Q: An arginine, with its long, positively charged side chain, stands out from the strands of this site on a PepSY domain-containing protein. The binder is a nanobody, numbered sequentially along its chain, as is the target.

The target sequence: MKKRYLLIIPVTIALLYISKDRMSMKHPKKVLDQTKQAYKDVTGSAINYTPEKIHKFGSITHVYRGMINTKTSTYEFIADCYSGELIDVFEIQPL

The starting nanobody: EVQLVESGGGLVQPGGSLTLSCAASGFTSIPIFMAWYRQAPGKKRELVAGIFSGGSKLYMDSVKGRFTISRDNAKNSVYLQMNSLRAEDTAVYYCAALTYYSGERYYYWGQGTLVTVSS

This is the structural model for those sequences.
């Protein structure tokens, strides 16, 4: 069966197909720049270059954490290191 | 108990300099983000500068090149060096810290220190 060739693929070839080459983390600056485009009147921004591990629904996810400051509000964001997609956004509520 | 205590505020002439300090205590781990906010009379509190535990810094546009934020992780302290001060910088300056405990976010505020820039 043609479908069974994956079962006969040597472990080294299978490891190459699941290698981390396609799983390379996006550069933090690229993630920050993409995130900024979703906001108006950005007056400052930063991203922490050190990835963090977080647990969400039983899975380990590698994330960047950053800040977007606008004329009206400050936002904390958490983005997936590989896709750059936003996982969470929190508005900082000053007392 | 978590405490943030600001110091270093005062009266200064335009063009002058001040260093604000914030001593943090009661944290079980280094806060991931520490910041200075300010609030002028009749205005909302606004972010001035922030610094991640990894060293990345954020400034509002009007203070870039004049203010420098730094932190000493061993002392759990954050500092704001303010140079070339202007009347518009007059405000109460507040220290803030972001931490996580048991998966929950906590954002702590200090009591504030007054900076007055006047002739």
């Amino acid at each position: 069966m043609k479908k069974r060739y994956l079962l006969i693929i040597p472990v080294t070839i299978a490891l190459l197909y699941i290698s981390k080459d396609r799983m390379s983390m996006k550069h933090p600056k690229k993630v920050l720049d993409q995130t900024k485009q979703a906001y108006k009147d950005v007056t400052g921004s930063a991203i922490n270059y050190t990835p963090e591990k977080i647990h969400k629904f039983g899975s380990i996810t590698h994330v960047y954490r950053g800040m977007i400051n606008t004329k009206t509000s400050t936002y904390e964001f958490i983005a997936d290191c590989y896709s750059g997609e936003l996982i969470d956004v929190f508005e900082i509520q000053p007392l | 108990e978590v405490q943030l205590v600001e110091s270093g505020g005062g009266l200064v002439q335009p063009g002058g300099s001040l260093t604000l300090s914030c001593a943090a205590s009661g944290f079980t781990s280094i806060p991931i983000f520490m910041a200075w906010y300010r609030q002028a009379p009749g205005k909302k509190r606004e972010l001035v500068a922030g610094i991640f535990s990894g060293g990345s810094k954020l400034y509002m546009d009007s203070v870039k090149g004049r203010f420098t934020i730094s932190r000493d992780n061993a002392k759990n302290s954050v500092y704001l060096q303010m140079n070339s001060l202007r009347a518009e910088d007059t405000a109460v300056y507040y220290c803030a810290a972001l931490t996580y405990y048991s998966g929950e976010r906590y954002y702590y505020w200090g009591q504030g220190t007054l900076v007055t820039v006047s002739s």

How do the two meet?

A: Every structure and binding outcome here comes from computation, not from measurement. In the binder's CDR2, Phe52 lies against target Ala46, Ile47, Asn48, Gly66, Met67 and that arginine, Arg65, with binder Leu58 alongside. CDR1 also touches target Arg65 and Met67, while CDR3 reaches Arg65, Glu76, Phe90 and Ile92. The framework contributes too. Each round starts from the working design, the best so far, and is judged against it.

Q: What happens with p.Phe33Trp and p.Leu98Tyr in the binder?

A: The pair underperforms in silico and is dropped. In CDR1, Trp33 rests on target Met67 as phenylalanine does. In CDR3, Tyr98 stays against target Glu76 and adds a hydrogen bond to it, while binder Arg105 gains a salt bridge to target Asp88. These gains leave the decline unexplained.

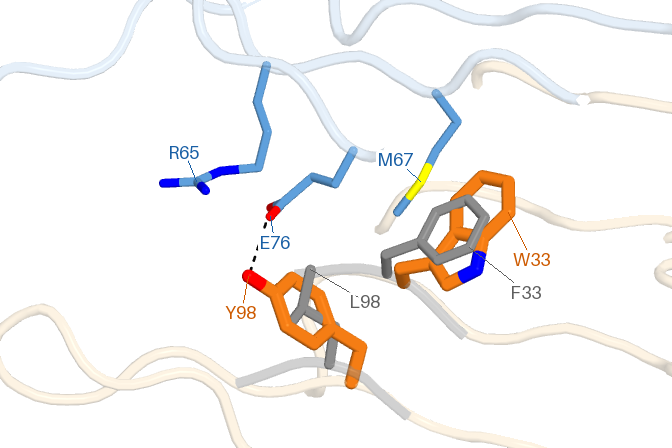
Replacements p.Phe33Trp and p.Leu98Tyr, old side chains gray and new ones orange, with target Arg65, Met67 and Glu76 in blue. Dashes in these pictures mark polar contacts in a single prediction; the discussion ignores those that don't recur across predictions.

Q: And p.Phe52Gly with p.Leu98Ile?

A: Computed binding goes down sharply, so neither stays. The binder has no reliable placement from which to read new contacts. Glycine removes the ring spanning the target's strands, plausibly a greater loss than reshaping the leucine beside target Glu76, though this round cannot separate the two.

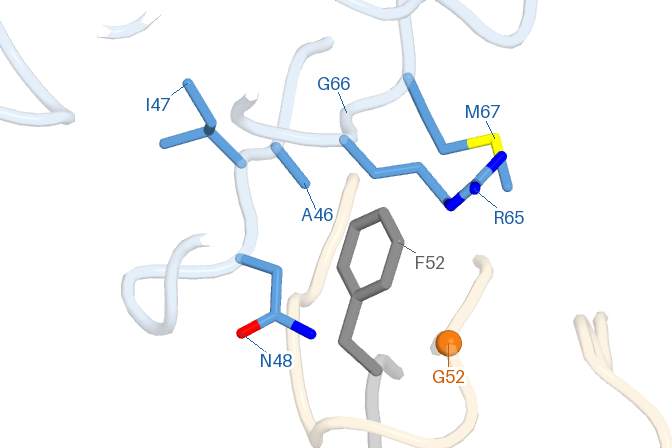
Replacement p.Phe52Gly with target Ala46 to Asn48 and Arg65 to Met67.

Q: What does p.Ser53Asn do in CDR2?

A: It is predicted to boost binding and joins the working design. Serine only grazes target Asn48, whereas asparagine forms a hydrogen bond with it. The longer side chain, whose amide can both donate and accept such bonds, probably closes the gap.

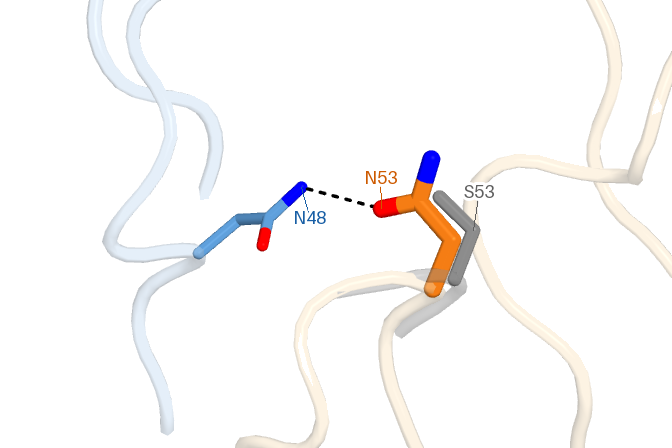
Replacement p.Ser53Asn beside target Asn48.

Q: How about p.Leu58Phe, in the same loop?

A: It scores about level, so leucine stays. Both side chains cover target Gly44, Ser45 and Ala46, but the ring trades Met67 for Asn69. Binder Leu47 swaps its packing on target Asn69 for a backbone hydrogen bond. This patch seems to accept more than one large hydrophobic shape.

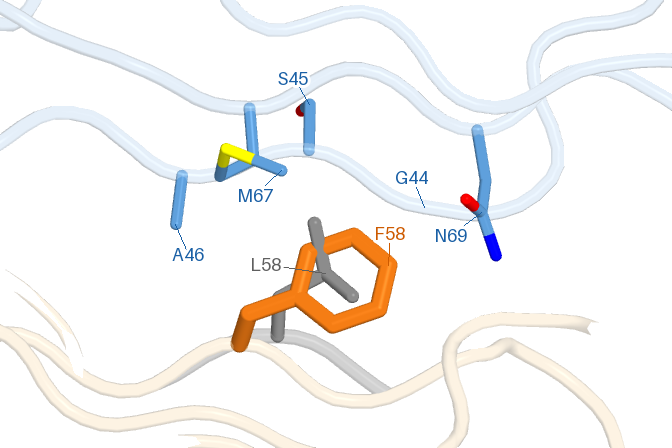
Replacement p.Leu58Phe with target Gly44 to Ala46, Met67 and Asn69.

Q: And p.Leu58Ser?

A: That scores far below the working design. Serine still touches target Ser45 and Ala46 but loses Gly44 and Met67, and binder Leu98 comes away from target Glu76. A small polar side chain probably leaves too much of the patch uncovered.

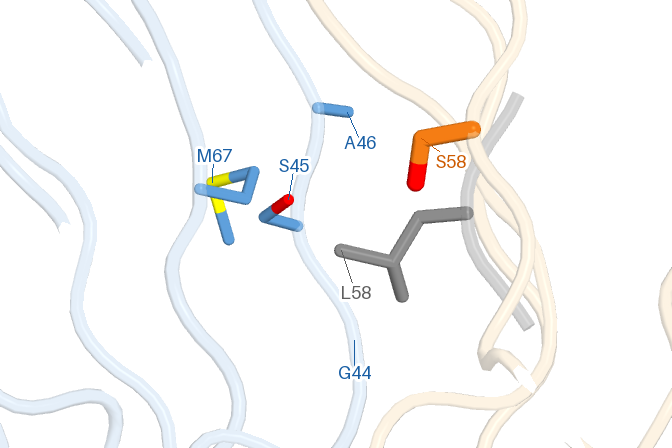
Replacement p.Leu58Ser with target Gly44 to Ala46 and Met67.

Q: What comes of p.Ser56Glu?

A: Computed binding holds roughly steady, and serine is kept. This CDR2 residue gives up a hydrogen bond to the backbone of target Ile47, and glutamate instead leans on Ile47 and Tyr49. The new packing may offset the lost bond.

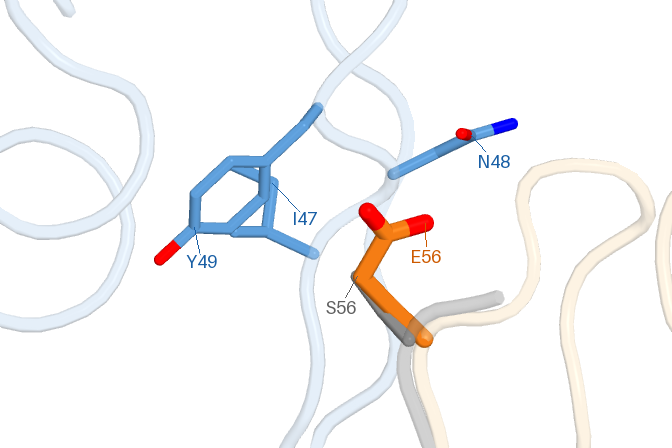
Replacement p.Ser56Glu near target Ile47, Asn48 and Tyr49.

Q: How does p.Phe52Asn fare?

A: It is predicted to bind far worse, with no trustworthy bound arrangement. As a lone replacement, it isolates the value of binder Phe52. A small polar amide presumably cannot match the broad ring lying over target Gly66 and its neighbours.

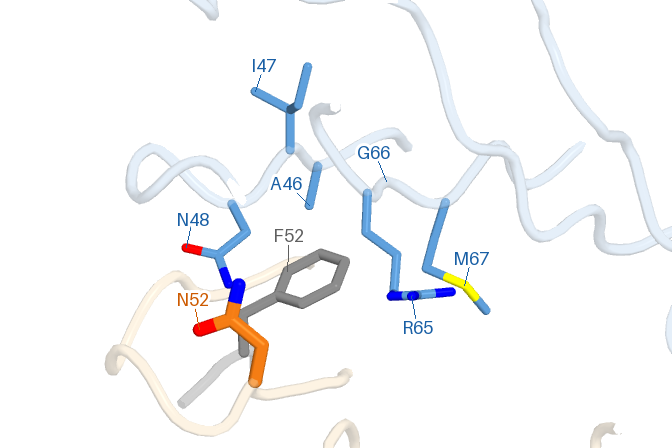
Replacement p.Phe52Asn with target Ala46 to Asn48 and Arg65 to Met67.

Q: What about p.Lys57Phe together with p.Tyr101Ser?

A: The pair outperforms the working design in silico, and both are carried forward. CDR2 position 57 only brushes target Ser45 and Ala46 before and after, and CDR3 position 101 has no lasting contact either way. Binder Lys64 gains a hydrogen bond to the backbone of target Thr43. The benefit may be indirect, and neither replacement can be credited alone.

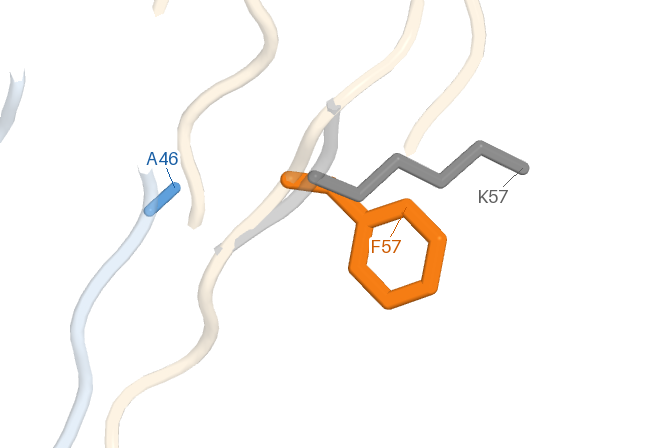
Replacement p.Lys57Phe near target Ala46.

Q: And p.Phe52Arg?

A: Computed binding goes down steeply, and the binder's placement becomes uncertain. Arginine is large, but it would bring a positive charge to where the ring touches target Arg65 and Met67. Size alone is apparently not enough.

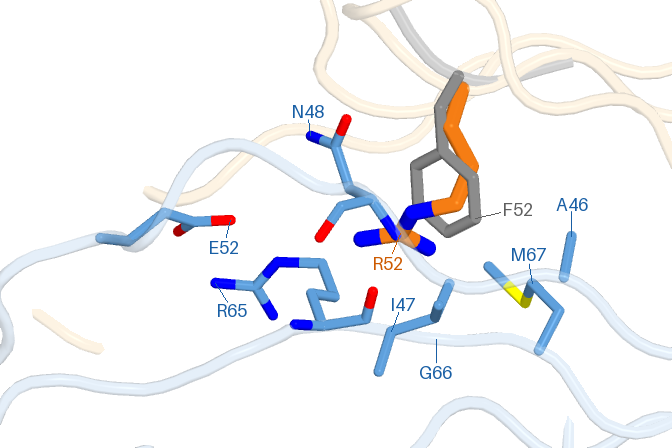
Replacement p.Phe52Arg, laid onto the earlier design's pose, with target residues including Ile47, Arg65 and Met67.

Q: What does p.Arg105Asp do in CDR3?

A: It is predicted to bind about as well, so arginine remains. Binder Arg105 forms a salt bridge with target Glu76 and lies against Phe90. Aspartate pairs with target Arg65 instead, while sitting near the like charge of Glu76. With both charges close by, the target seems to offer either residue a partner.

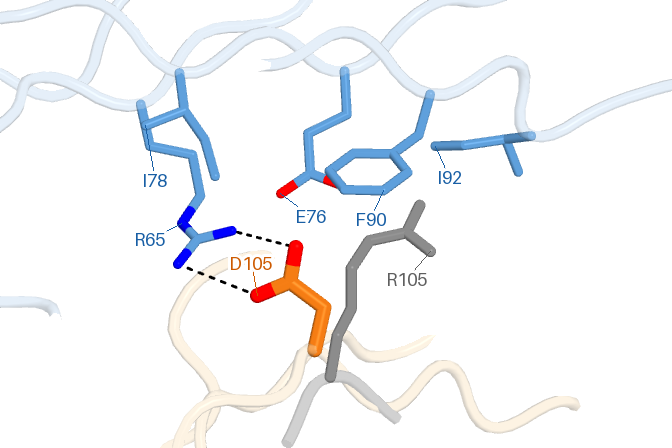
Replacement p.Arg105Asp with target Arg65, Glu76, Ile78, Phe90 and Ile92.

Q: How does p.Tyr107Gly turn out?

A: It is predicted to diminish binding greatly. In the working design, this CDR3 tyrosine rests on target Ile92 and hydrogen-bonds to Glu76, while glycine keeps no stable contact. Losing both ring and hydroxyl is the likely cost, and glycine may also loosen the loop.

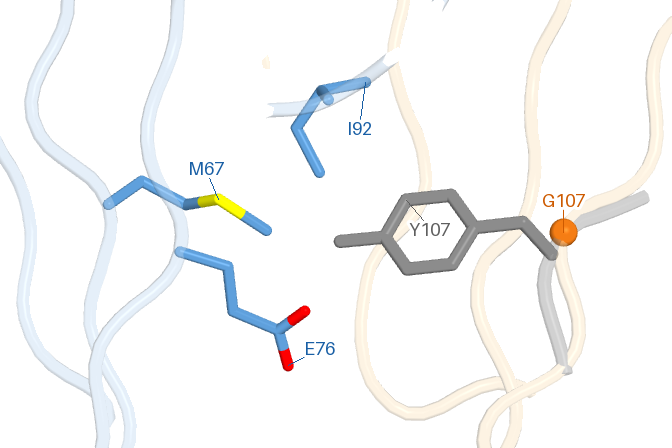
Replacement p.Tyr107Gly with target Met67, Glu76 and Ile92.

Q: And p.Phe52Asp combined with p.Leu58Phe?

A: This variant scores far below the working design, and its contacts cannot be placed reliably. Since p.Leu58Phe alone is about neutral in an earlier round, suspicion falls on the aspartate, a short, charged group that is costly to bury where the ring covers the target's strands.

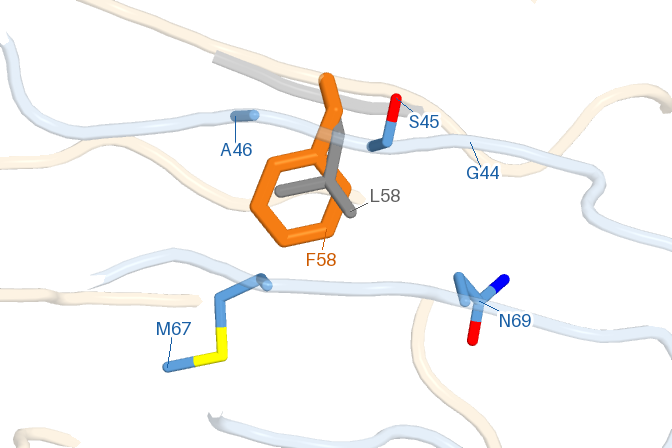
Replacement p.Leu58Phe, laid onto the earlier design's pose, with target Gly44 to Ala46, Met67 and Asn69.

Q: What follows from p.Leu98Lys and p.Tyr100Gln, both in CDR3?

A: They underperform heavily in silico. Lys98 adds a salt bridge to target Glu76 but sits near the positive Arg65, and Gln100 loses tyrosine's hydrogen bond and packing with that arginine. Binder Arg105 loses its own bridge to target Glu76, perhaps through competition from the lysine. Framework contacts with target Thr43 and Pro94 also disappear.

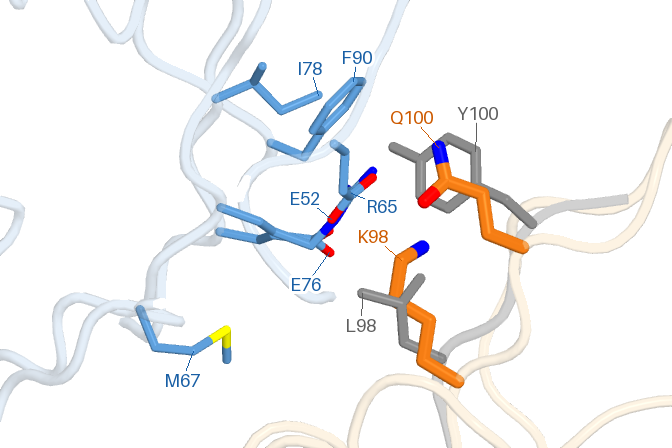
Replacements p.Leu98Lys and p.Tyr100Gln with target residues including Glu52, Arg65 and Glu76.

Q: What about p.Arg105Phe?

A: It is predicted to bind much worse, with no dependable model of the complex. A ring might seem suited to target Phe90, but it cannot replace the salt bridge to Glu76. Given that aspartate is tolerated, this position appears to need a side chain compatible with charged surroundings.

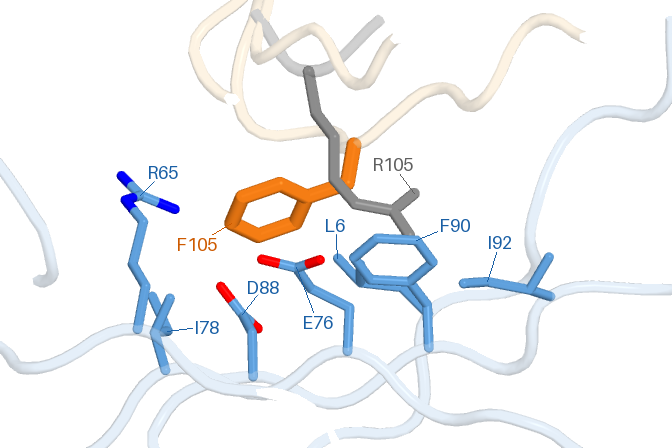
Replacement p.Arg105Phe with target residues including Arg65, Glu76, Asp88 and Phe90.

Q: How do p.Phe57Thr and p.Leu98Tyr do together?

A: They score about even with the working design and are not adopted. Position 57 still skims target Ser45 and Ala46. Tyr98 leaves target Glu76 for Met67 and Ile92, and binder Arg105 gains a bridge to target Asp88, but binder Ile32 loses touch with target Arg65. Gains and losses may cancel.

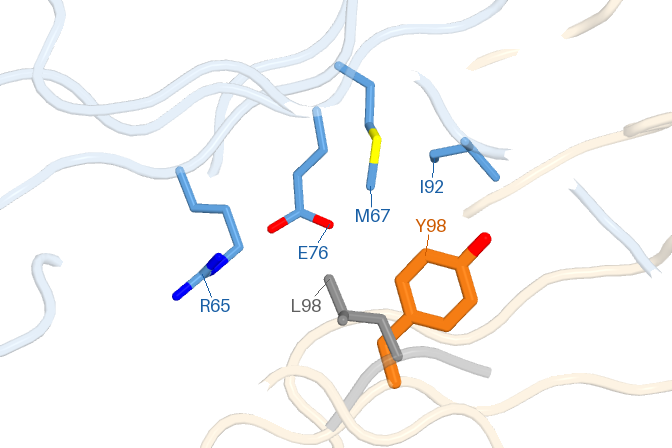
Replacement p.Leu98Tyr with target Arg65, Met67, Glu76 and Ile92.

Q: And p.Leu58Met with p.Tyr100Gln?

A: Computed binding is essentially unchanged, and the working design stands. Methionine keeps leucine's contacts and adds target Asn69. Gln100 retains a hydrogen bond to target Arg65 without tyrosine's packing, and binder Lys64 loses its bond to target Thr43. Tolerance of glutamine here hints that Lys98 is the main liability in their earlier pairing.

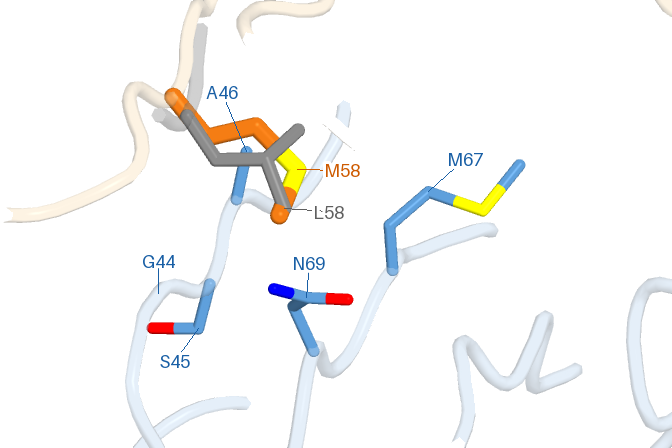
Replacement p.Leu58Met with target Gly44 to Ala46, Met67 and Asn69.

Q: What does p.Tyr100Val do?

A: It scores above the working design and is carried forward. Tyrosine lies against target Arg65 and hydrogen-bonds to it, whereas valine makes only glancing contact with Glu52 and Arg65. The contacts do not explain the gain, though they suggest that this hydrogen bond is dispensable.

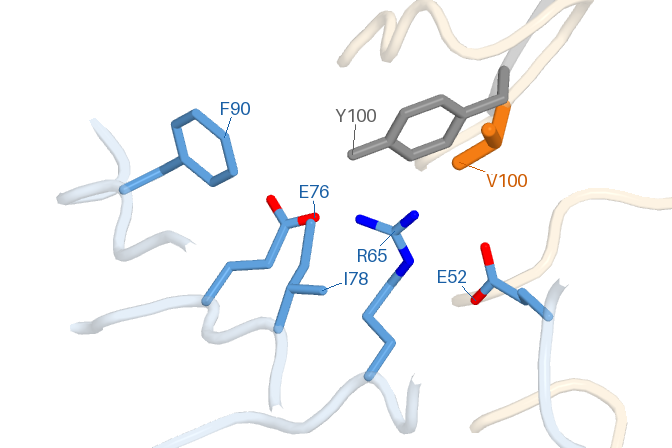
Replacement p.Tyr100Val with target Glu52, Arg65, Glu76, Ile78 and Phe90.

Q: What about p.Ile32Asn with p.Phe57Thr?

A: Together they are predicted to diminish binding and are set aside. In CDR1, isoleucine's packing on target Glu52 and Arg65 gives way to a hydrogen bond with Glu52, while position 57 stays marginal. The lost packing is a plausible cause, though neither replacement is isolated.

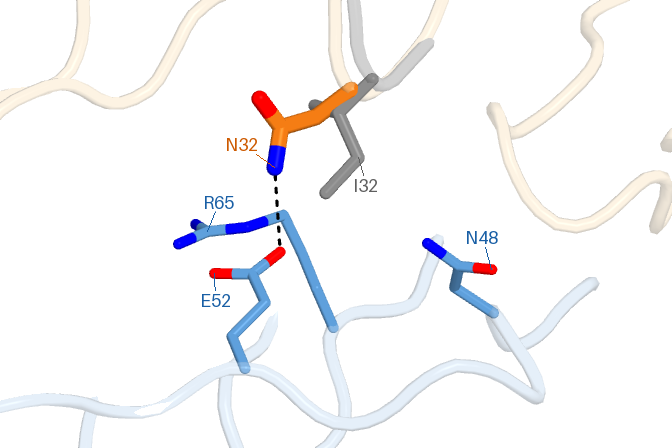
Replacement p.Ile32Asn with target Asn48, Glu52 and Arg65.

Q: And p.Leu58Val?

A: It underperforms in silico, so leucine stays. Valine covers target Gly44, Ser45 and Ala46 but loses Met67 without picking up Asn69 as phenylalanine does. Binder Lys64 also loses its bond to target Thr43. Reach seems to matter here along with hydrophobicity.

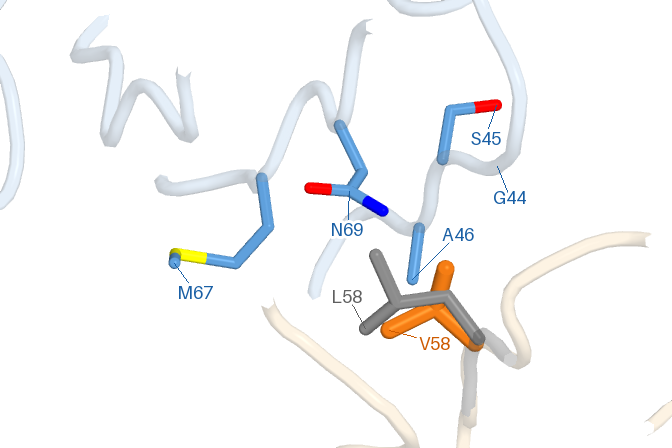
Replacement p.Leu58Val with target Gly44 to Ala46, Met67 and Asn69.

Q: Which design ranks highest overall?

A: The one carrying p.Ser53Asn, p.Lys57Phe, p.Tyr100Val and p.Tyr101Ser, which is predicted to bind far better than the start.

Its sequence: EVQLVESGGGLVQPGGSLTLSCAASGFTSIPIFMAWYRQAPGKKRELVAGIFNGGSFLYMDSVKGRFTISRDNAKNSVYLQMNSLRAEDTAVYYCAALTVSSGERYYYWGQGTLVTVSS

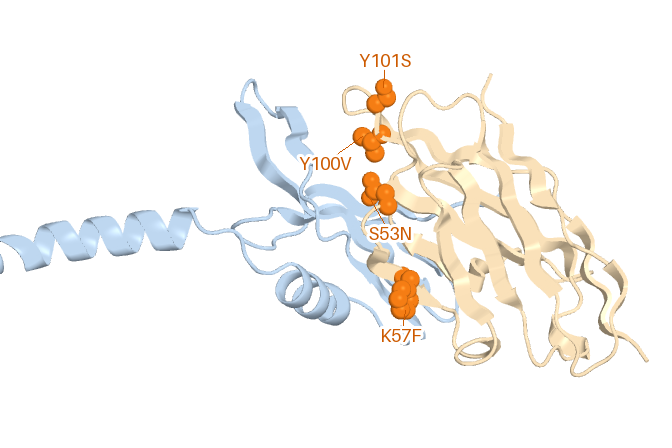
The whole final complex, target pale blue and binder pale orange, with side chains that differ from the start as orange spheres.

Q: What does this target want from a binder?

A: The predictions favor hydrophobic cover over the target's strands around Ala46 and Met67. That means phenylalanine at binder position 52 and a sizeable nonpolar side chain at 58, where leucine, phenylalanine and probably methionine serve. Nearby, binder Asn53 supplies an amide for target Asn48, and binder Ile32 appears useful against target Glu52 and Arg65.

In CDR3, they favor Tyr107 against target Ile92, a charged residue at 105 to pair with target Glu76 or Arg65, and valine over tyrosine at 100. Binder Phe57 and Ser101 are favored as a pair, for reasons the contacts leave open.

They argue against small, polar or charged residues at binder position 52, short side chains at 58, glycine at 107, phenylalanine at 105 and probably lysine at 98. An extra hydrogen bond or salt bridge does not by itself ensure better predicted binding.